User: How can a binder grip a surface where exposed hydrophobic and aromatic side chains lie among charged ones, many of them acidic? My target is the small ubiquitin-related modifier (SUMO) of Caenorhabditis.

Target sequence: MADNGATAAAAPGGNNADYIKIKIMIQDRNEVNFRIKLGTPMTWVMNEYAYHVGVSVENLRFLFYGRPIYDKDTPKSLEMDDDDVIEVYRLQP

Starting 90-residue minibinder: SNKGMTDEQLVELLKSKVTKEQNKKLIKKSKEIKREYKKKGIIINFILRPEPDGSLSVLAIVEDPEGKLTQEEFDKVVKEAKEKLRKILE

The two are predicted to dock like this:
Amino acid sequence: MADNGATAAAAPGGNNADYIKIKIMIQDRNEVNFRIKLGTPMTWVMNEYAYHVGVSVENLRFLFYGRPIYDKDTPKSLEMDDDDVIEVYRLQP
Amino acid sequence: SNKGMTDEQLVELLKSKVTKEQNKKLIKKSKEIKREYKKKGIIINFILRPEPDGSLSVLAIVEDPEGKLTQEEFDKVVKEAKEKLRKILE
Repeated sequence: MADNGATAAAAPGGNNADYIKIKIMIQDRNEVNFRIKLGTPMTWVMNEYAYHVGVSVENLRFLFYGRPIYDKDTPKSLEMDDDDVIEVYRLQP
Repeated sequence: SNKGMTDEQLVELLKSKVTKEQNKKLIKKSKEIKREYKKKGIIINFILRPEPDGSLSVLAIVEDPEGKLTQEEFDKVVKEAKEKLRKILE
């Protein structure tokens, strides 16, 4: 089913009306949890994660089910649910 | 690098092995699986892991916060959930 128009209302589902908990993991290790609104731009999440782990966001790649997450994506546009996992890879010189 | 691939190579492998169409199917199927098990009090999440031989595997992360599963049942949940998603990648 297409998710048309839901972005203007409240997020459907999650622990409360507008929030889900997502996990960001490096190769299923070192889990960092975020509680975010379904409309939160993923760029905010990626920047916060980079700050948390002390790495420039430019050196990180974030994937959801094997595809990159773009700056304008939101948990809603990616159709994420509570407890979904984002994999992160650190680019090395 | 570990196992012959850098993290950058692993990202490129994932992008080459998972089409946009497969990605959408994986997300849709995972939602169905998660909903069904949530009715039973079981939390399931998935990740895709590139293997050293260049293949992809699906890992299922299963949580049983209410302690409803025996170890045998837990292992069965893991196996069945992984296979449902693996079919999308074949």

Advisor: It has to cover the nonpolar groups while leaving the charges access to water or a partner. All structures and binding effects here are model predictions, so experiments might show otherwise. Each mutant is compared with the parent, meaning the best design so far.

User: Will K31E let the binder engage the target more strongly?

Advisor: No, far less strongly, by prediction. Binder Lys31, in helix 2, hydrogen-bonds to the backbone of target Glu79 and rests against Glu79 and Asp81. Glutamate would bring negative charge to this acidic loop, and the mutant has no reliable placement on the target.

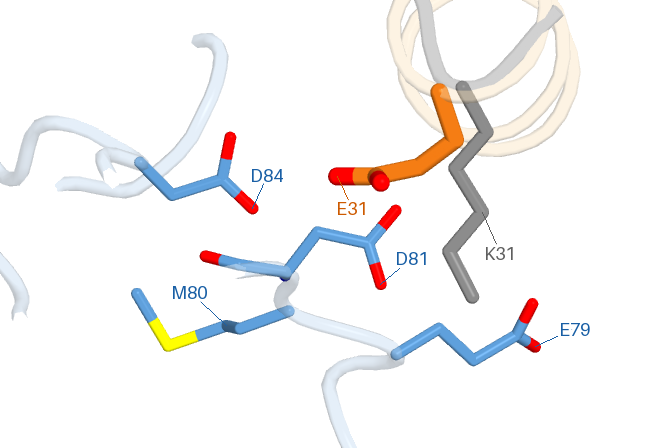
K31E is overlaid on the parent's pose, with the old side chain gray, the new one orange, and target Glu79, Met80, Asp81 and Asp84 blue. Each close-up shows one of several predicted models, with close polar atoms joined by dashes; the text goes by what most predictions agree on, which may be fewer bonds.

User: What is your best estimate: does S30V strengthen, weaken or preserve binding?

Advisor: Preserves it, by this estimate. In helix 2, valine gives up serine's hydrogen bond to target Tyr65 but still touches that residue, so the bond appears dispensable. Ties leave the parent unchanged.

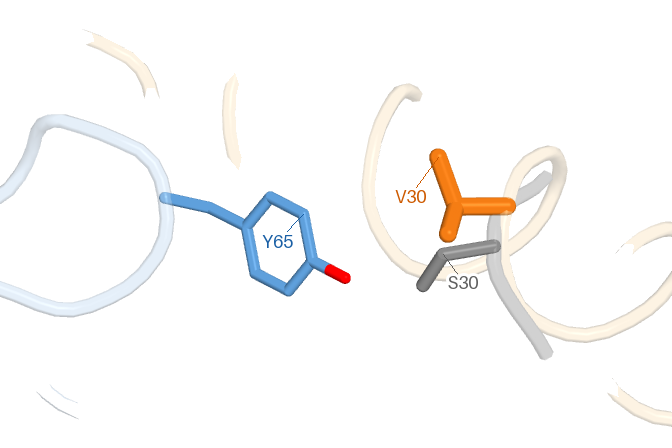
S30V is shown beside target Tyr65.

User: Indicate whether K31D raises, lowers or preserves binding.

Advisor: Lowers it sharply, in the prediction. No dependable bound arrangement emerges. Like glutamate, aspartate removes the amine that suits the target's Glu79 loop and reverses the charge.

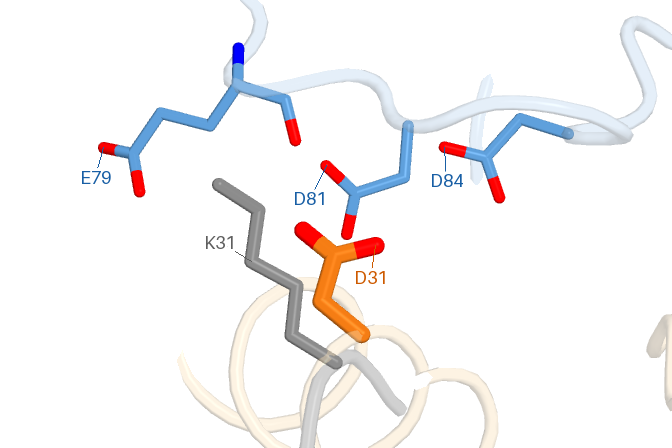
K31D is overlaid on the parent's pose near target Glu79, Asp81 and Asp84.

User: Will N45E make the binder hold more strongly?

Advisor: No, it is predicted to hold far less strongly. Binder Asn45, in strand 1, lies against target Asp83 and Val85. The mutant cannot be placed with confidence, plausibly because the target's run of aspartates repels the added carboxylate.

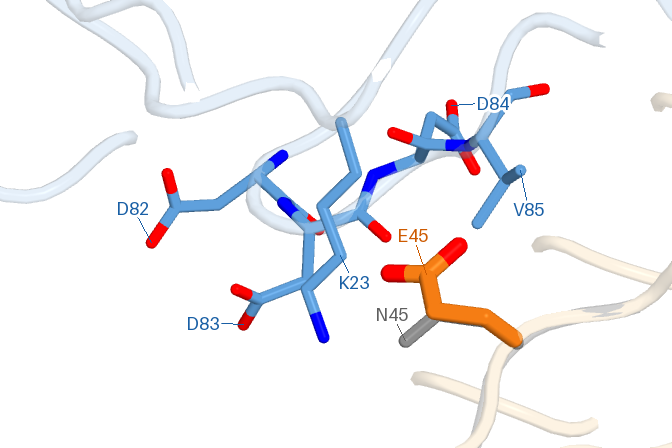
N45E is overlaid on the parent's pose near target Lys23, Asp82, Asp83, Asp84 and Val85.

User: Could you estimate how L59I affects binding?

Advisor: It is expected to preserve it. Binder Leu59, in strand 2, only grazes target Asp28, and isoleucine makes no lasting contact, so little seems to be at stake.

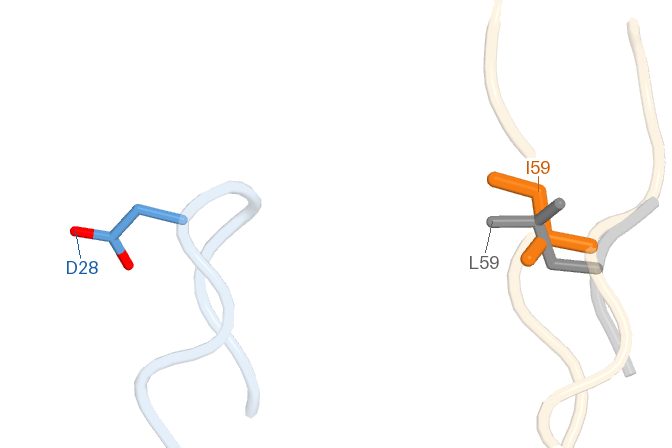
L59I is shown with target Asp28.

User: Does N45F raise, lower or preserve binding?

Advisor: Preserves it, as modelled. Phenylalanine keeps the contacts with target Asp83 and Val85 and adds Lys23. Since a large ring fits, glutamate's problem is probably charge rather than size.

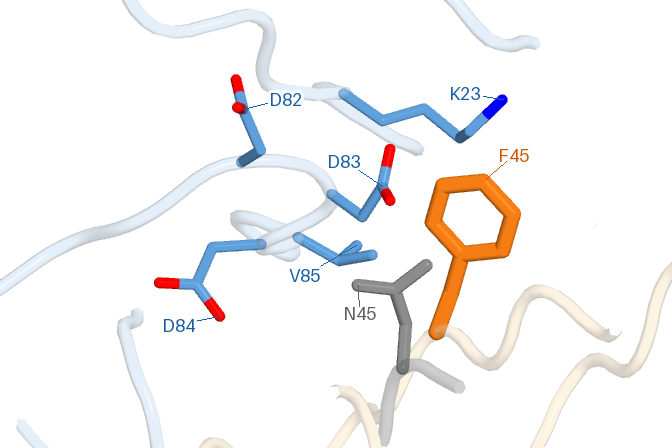
N45F is shown with target Lys23, Asp83 and Val85.

User: Will V18S let the binder engage more strongly?

Advisor: No, about as strongly, by prediction. Binder Val18, in a loop, touches target Arg67 and hydrogen-bonds to it through the backbone. Serine keeps neither contact, but new ones elsewhere, including binder Pro50 against target Leu63, may compensate.

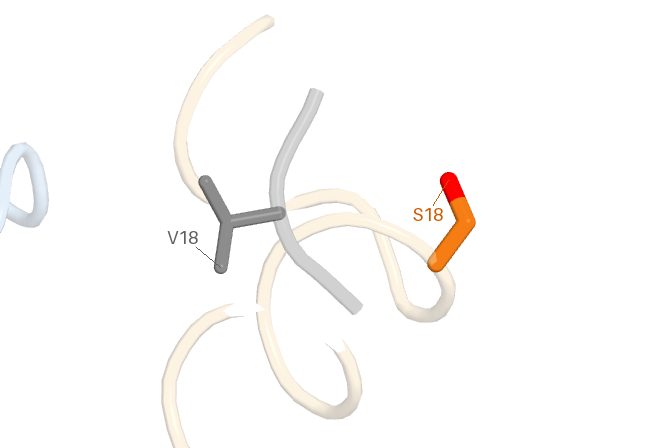
V18S is shown with the parent overlaid on the mutant's pose.

User: What is your estimate for K31F?

Advisor: It greatly weakens predicted binding. The mutant has no convincing position on the target. Phenylalanine is uncharged, so repulsion cannot explain all the results here. Their common feature is the loss of lysine, whose charge and hydrogen bond probably anchor the target's Glu79 loop.

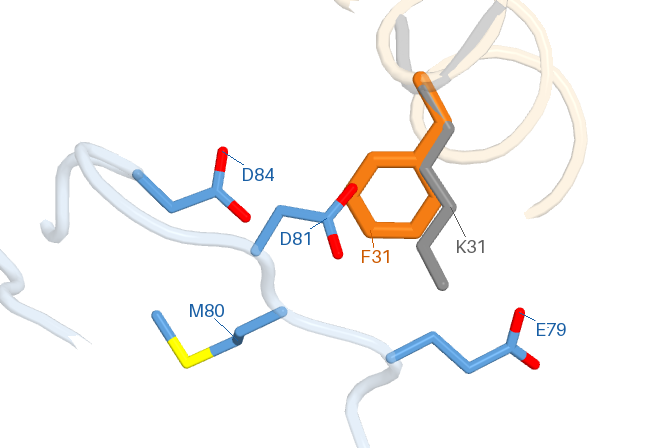
K31F is overlaid on the parent's pose near target Glu79, Met80, Asp81 and Asp84.

User: Indicate whether N2K raises, lowers or preserves binding.

Advisor: Preserves it, in the model. Neither residue in this loop near the binder's amino terminus makes a persistent target contact, so the added charge has no evident partner.

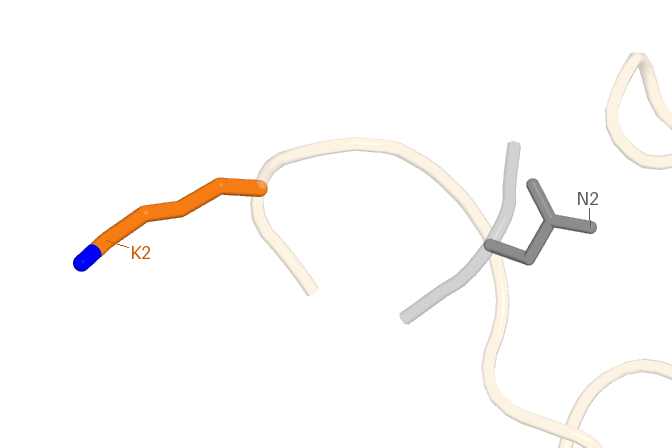
N2K is shown with the parent overlaid on the mutant's pose.

User: Will I43L give a stronger hold?

Advisor: No, the predicted hold is similar. Binder Ile43, in strand 1, just brushes target Asp83, and leucine loses that marginal contact. Elsewhere, binder Lys20 comes against target Arg67.

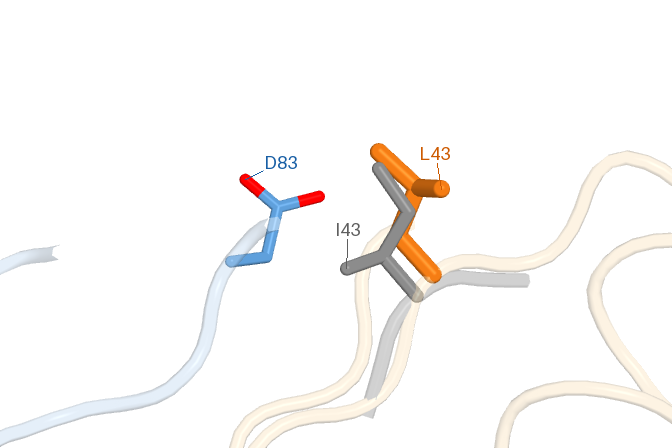
I43L is shown with target Asp83.

User: Would you expect L14R to strengthen, weaken or preserve binding?

Advisor: Preserve it, by this estimate. Binder Leu14, in helix 1, sits against target Leu63 and Tyr89, whereas arginine finds no stable partner. New contacts from binder Lys20, Arg49 and Pro50 may offset the lost hydrophobic packing.

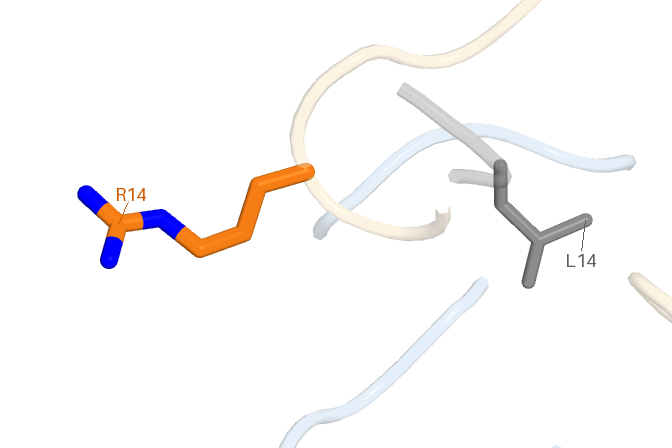
L14R is shown with the parent overlaid on the mutant's pose.

User: Does K34F raise, lower or preserve binding?

Advisor: Lowers it, by prediction. Binder Lys34, in helix 2, forms a salt bridge with target Asp84 and a hydrogen bond to the backbone of Asp82. Phenylalanine can do neither and only skims target Tyr65. Binder Lys31 and Lys38 gain salt bridges to target Asp81 and Asp83, respectively, which may cushion the loss.

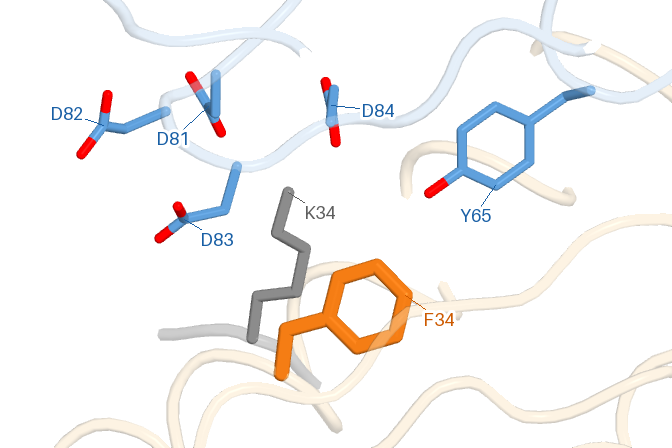
K34F is shown with target Tyr65 and Asp81 through Asp84.

User: Will L14Y let the binder engage more strongly?

Advisor: No, about as strongly, as modelled. Tyrosine keeps target Leu63 and trades Tyr89 for Pro68. Along helix 1, binder Leu10 gains contacts while Asp7 loses them, suggesting that this helix has several comparable ways to sit.

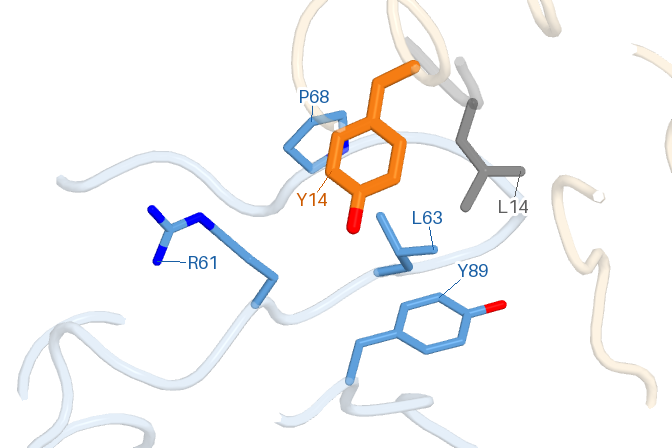
L14Y is shown near target Arg61, Leu63, Pro68 and Tyr89, with the parent overlaid on the mutant's pose.

User: Could you estimate the effect of I27V?

Advisor: Binding is expected to be preserved. Like isoleucine, valine at this helix 2 position contacts target Phe64, Tyr65 and Glu79, so the smaller branched side chain seems sufficient.

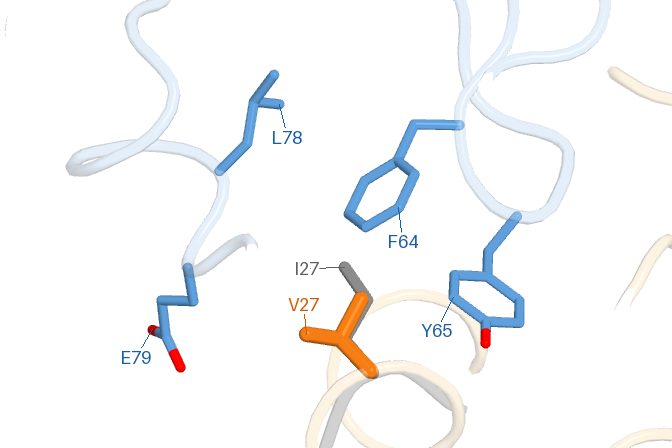
I27V is shown with target Phe64, Tyr65, Leu78 and Glu79.

User: Indicate whether V18Y raises, lowers or preserves binding.

Advisor: Preserves it, in the prediction. Tyrosine loses valine's contacts with target Arg67, while binder Lys15 reaches target Tyr70 and binder Ile61 meets target Met25. The loop apparently tolerates both small and large residues.

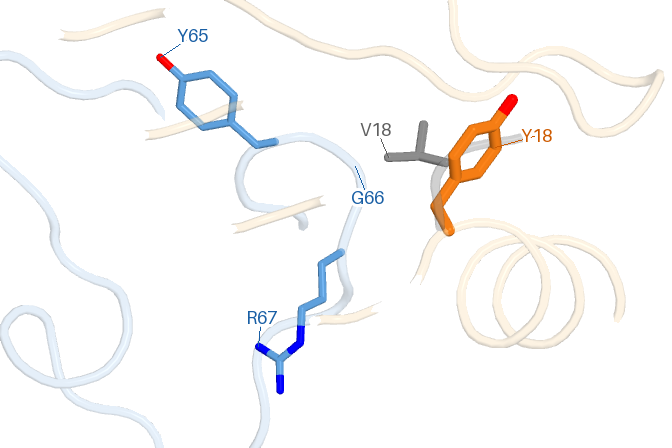
V18Y is shown with target Tyr65, Gly66 and Arg67.

User: Will I47F make the binder hold more strongly?

Advisor: No, about as strongly, by prediction. Binder Ile47, in strand 1, touches target Glu87, and phenylalanine also reaches Asp28 and Val85. Wider coverage may bring little because the ring's partners are mostly acidic.

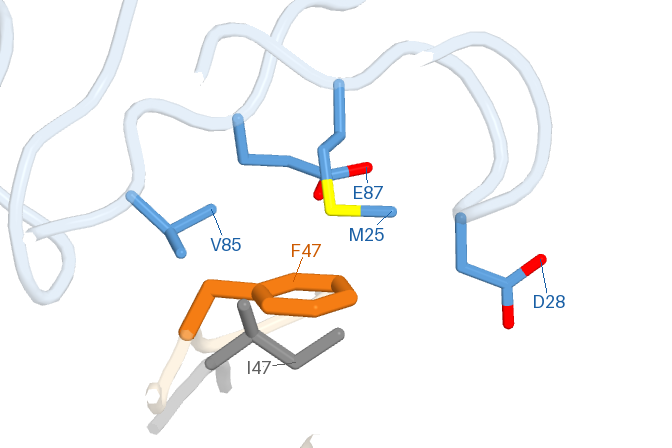
I47F is shown with target Met25, Asp28, Val85 and Glu87.

User: What is your best estimate for N23W?

Advisor: It strengthens binding, by this estimate. Binder Asn23, in helix 2, hydrogen-bonds to the backbones of target Phe64 and Tyr65 and touches Arg67. Tryptophan keeps the Phe64 bond and lies against target Phe64, Tyr65, Arg67 and Leu78. Covering more surface while still donating a hydrogen bond may explain the gain, though contacts also shift elsewhere. This mutant becomes the parent.

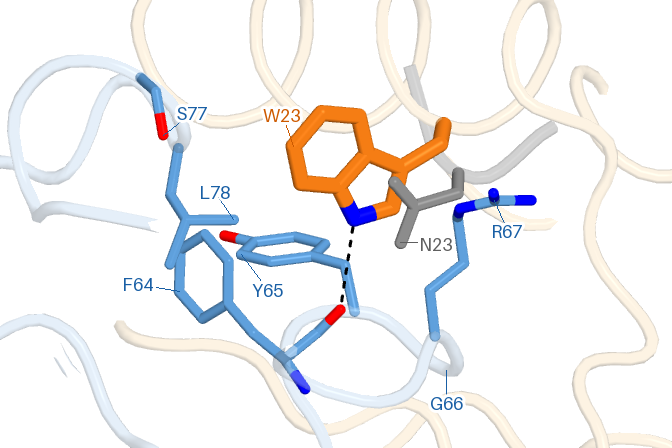
N23W is shown with target Phe64, Tyr65, Arg67 and Leu78.

User: On that parent, does N45G raise, lower or preserve binding?

Advisor: Raises it, as modelled. Glycine retains only a trace of asparagine's contact with target Asp83 and Val85. However, binder Ile43 now meets target Asp83, and binder Leu48 forms a backbone-to-backbone hydrogen bond with target Gly66. Removing the side chain may let strand 1 settle in a way that phenylalanine and glutamate do not. The new parent carries Trp23 and Gly45.

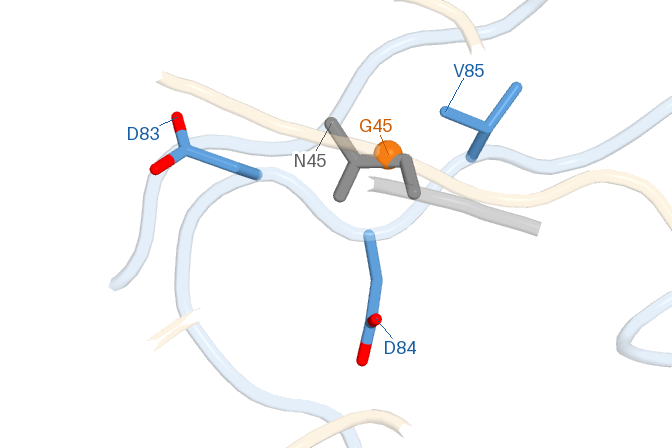
N45G is shown with target Asp83, Asp84 and Val85.

User: Will W23Q let the binder engage more strongly?

Advisor: Yes, more strongly, by prediction. Glutamine keeps the hydrogen bond to the backbone of target Phe64 and the contacts with Tyr65 and Arg67, but gives up packing against Phe64 and Leu78. Binder Val18 gains contact with target Gly66. These contacts do not fully explain the improvement. Both tryptophan and glutamine can carry a donor farther out than asparagine, so reach may matter more than bulk. The mutation is kept.

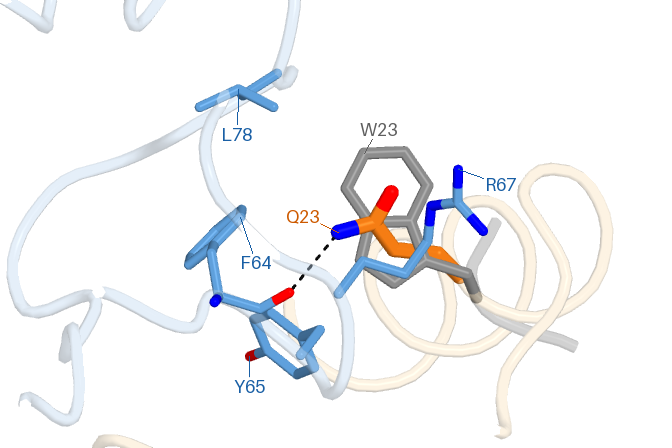
W23Q is shown with target Phe64, Tyr65, Arg67 and Leu78.

User: Which design is best overall?

Advisor: The one carrying N23Q and N45G relative to the start. It is predicted to bind far better than the starting design, and its interface is modelled with confidence.

Final sequence: SNKGMTDEQLVELLKSKVTKEQQKKLIKKSKEIKREYKKKGIIIGFILRPEPDGSLSVLAIVEDPEGKLTQEEFDKVVKEAKEKLRKILE

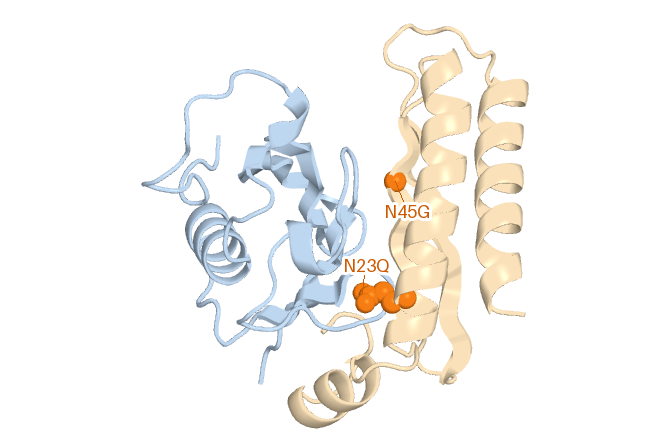
The final complex shows the target in pale blue and the binder in pale orange, with orange spheres marking N23Q and N45G.

User: What does this target want from a binder?

Advisor: The predictions favor positive charge facing the target's acidic loop: binder Lys31 at the backbone of target Glu79, and binder Lys34 at target Asp82 and Asp84. At binder position 23, they favor a hydrogen-bond donor that reaches the backbone of target Phe64, with glutamine doing best. At binder position 45 they favor glycine, perhaps because it lets the strand fit more closely.

Binder Ile27, Ser30, Phe46 and Leu48 give target Tyr65 a largely nonpolar surround. Valine is tolerated at binder position 27 or 30, while 46 and 48 are untested. Binder positions 14 and 18 accept quite different side chains, and the mutations at 2, 43, 47 and 59 change little, so extra contacts alone do not ensure stronger predicted binding.

Above all, the predictions argue against trading either of those lysines for an aromatic ring, or placing a carboxylate at binder position 31 or 45, beside the target's own acidic residues.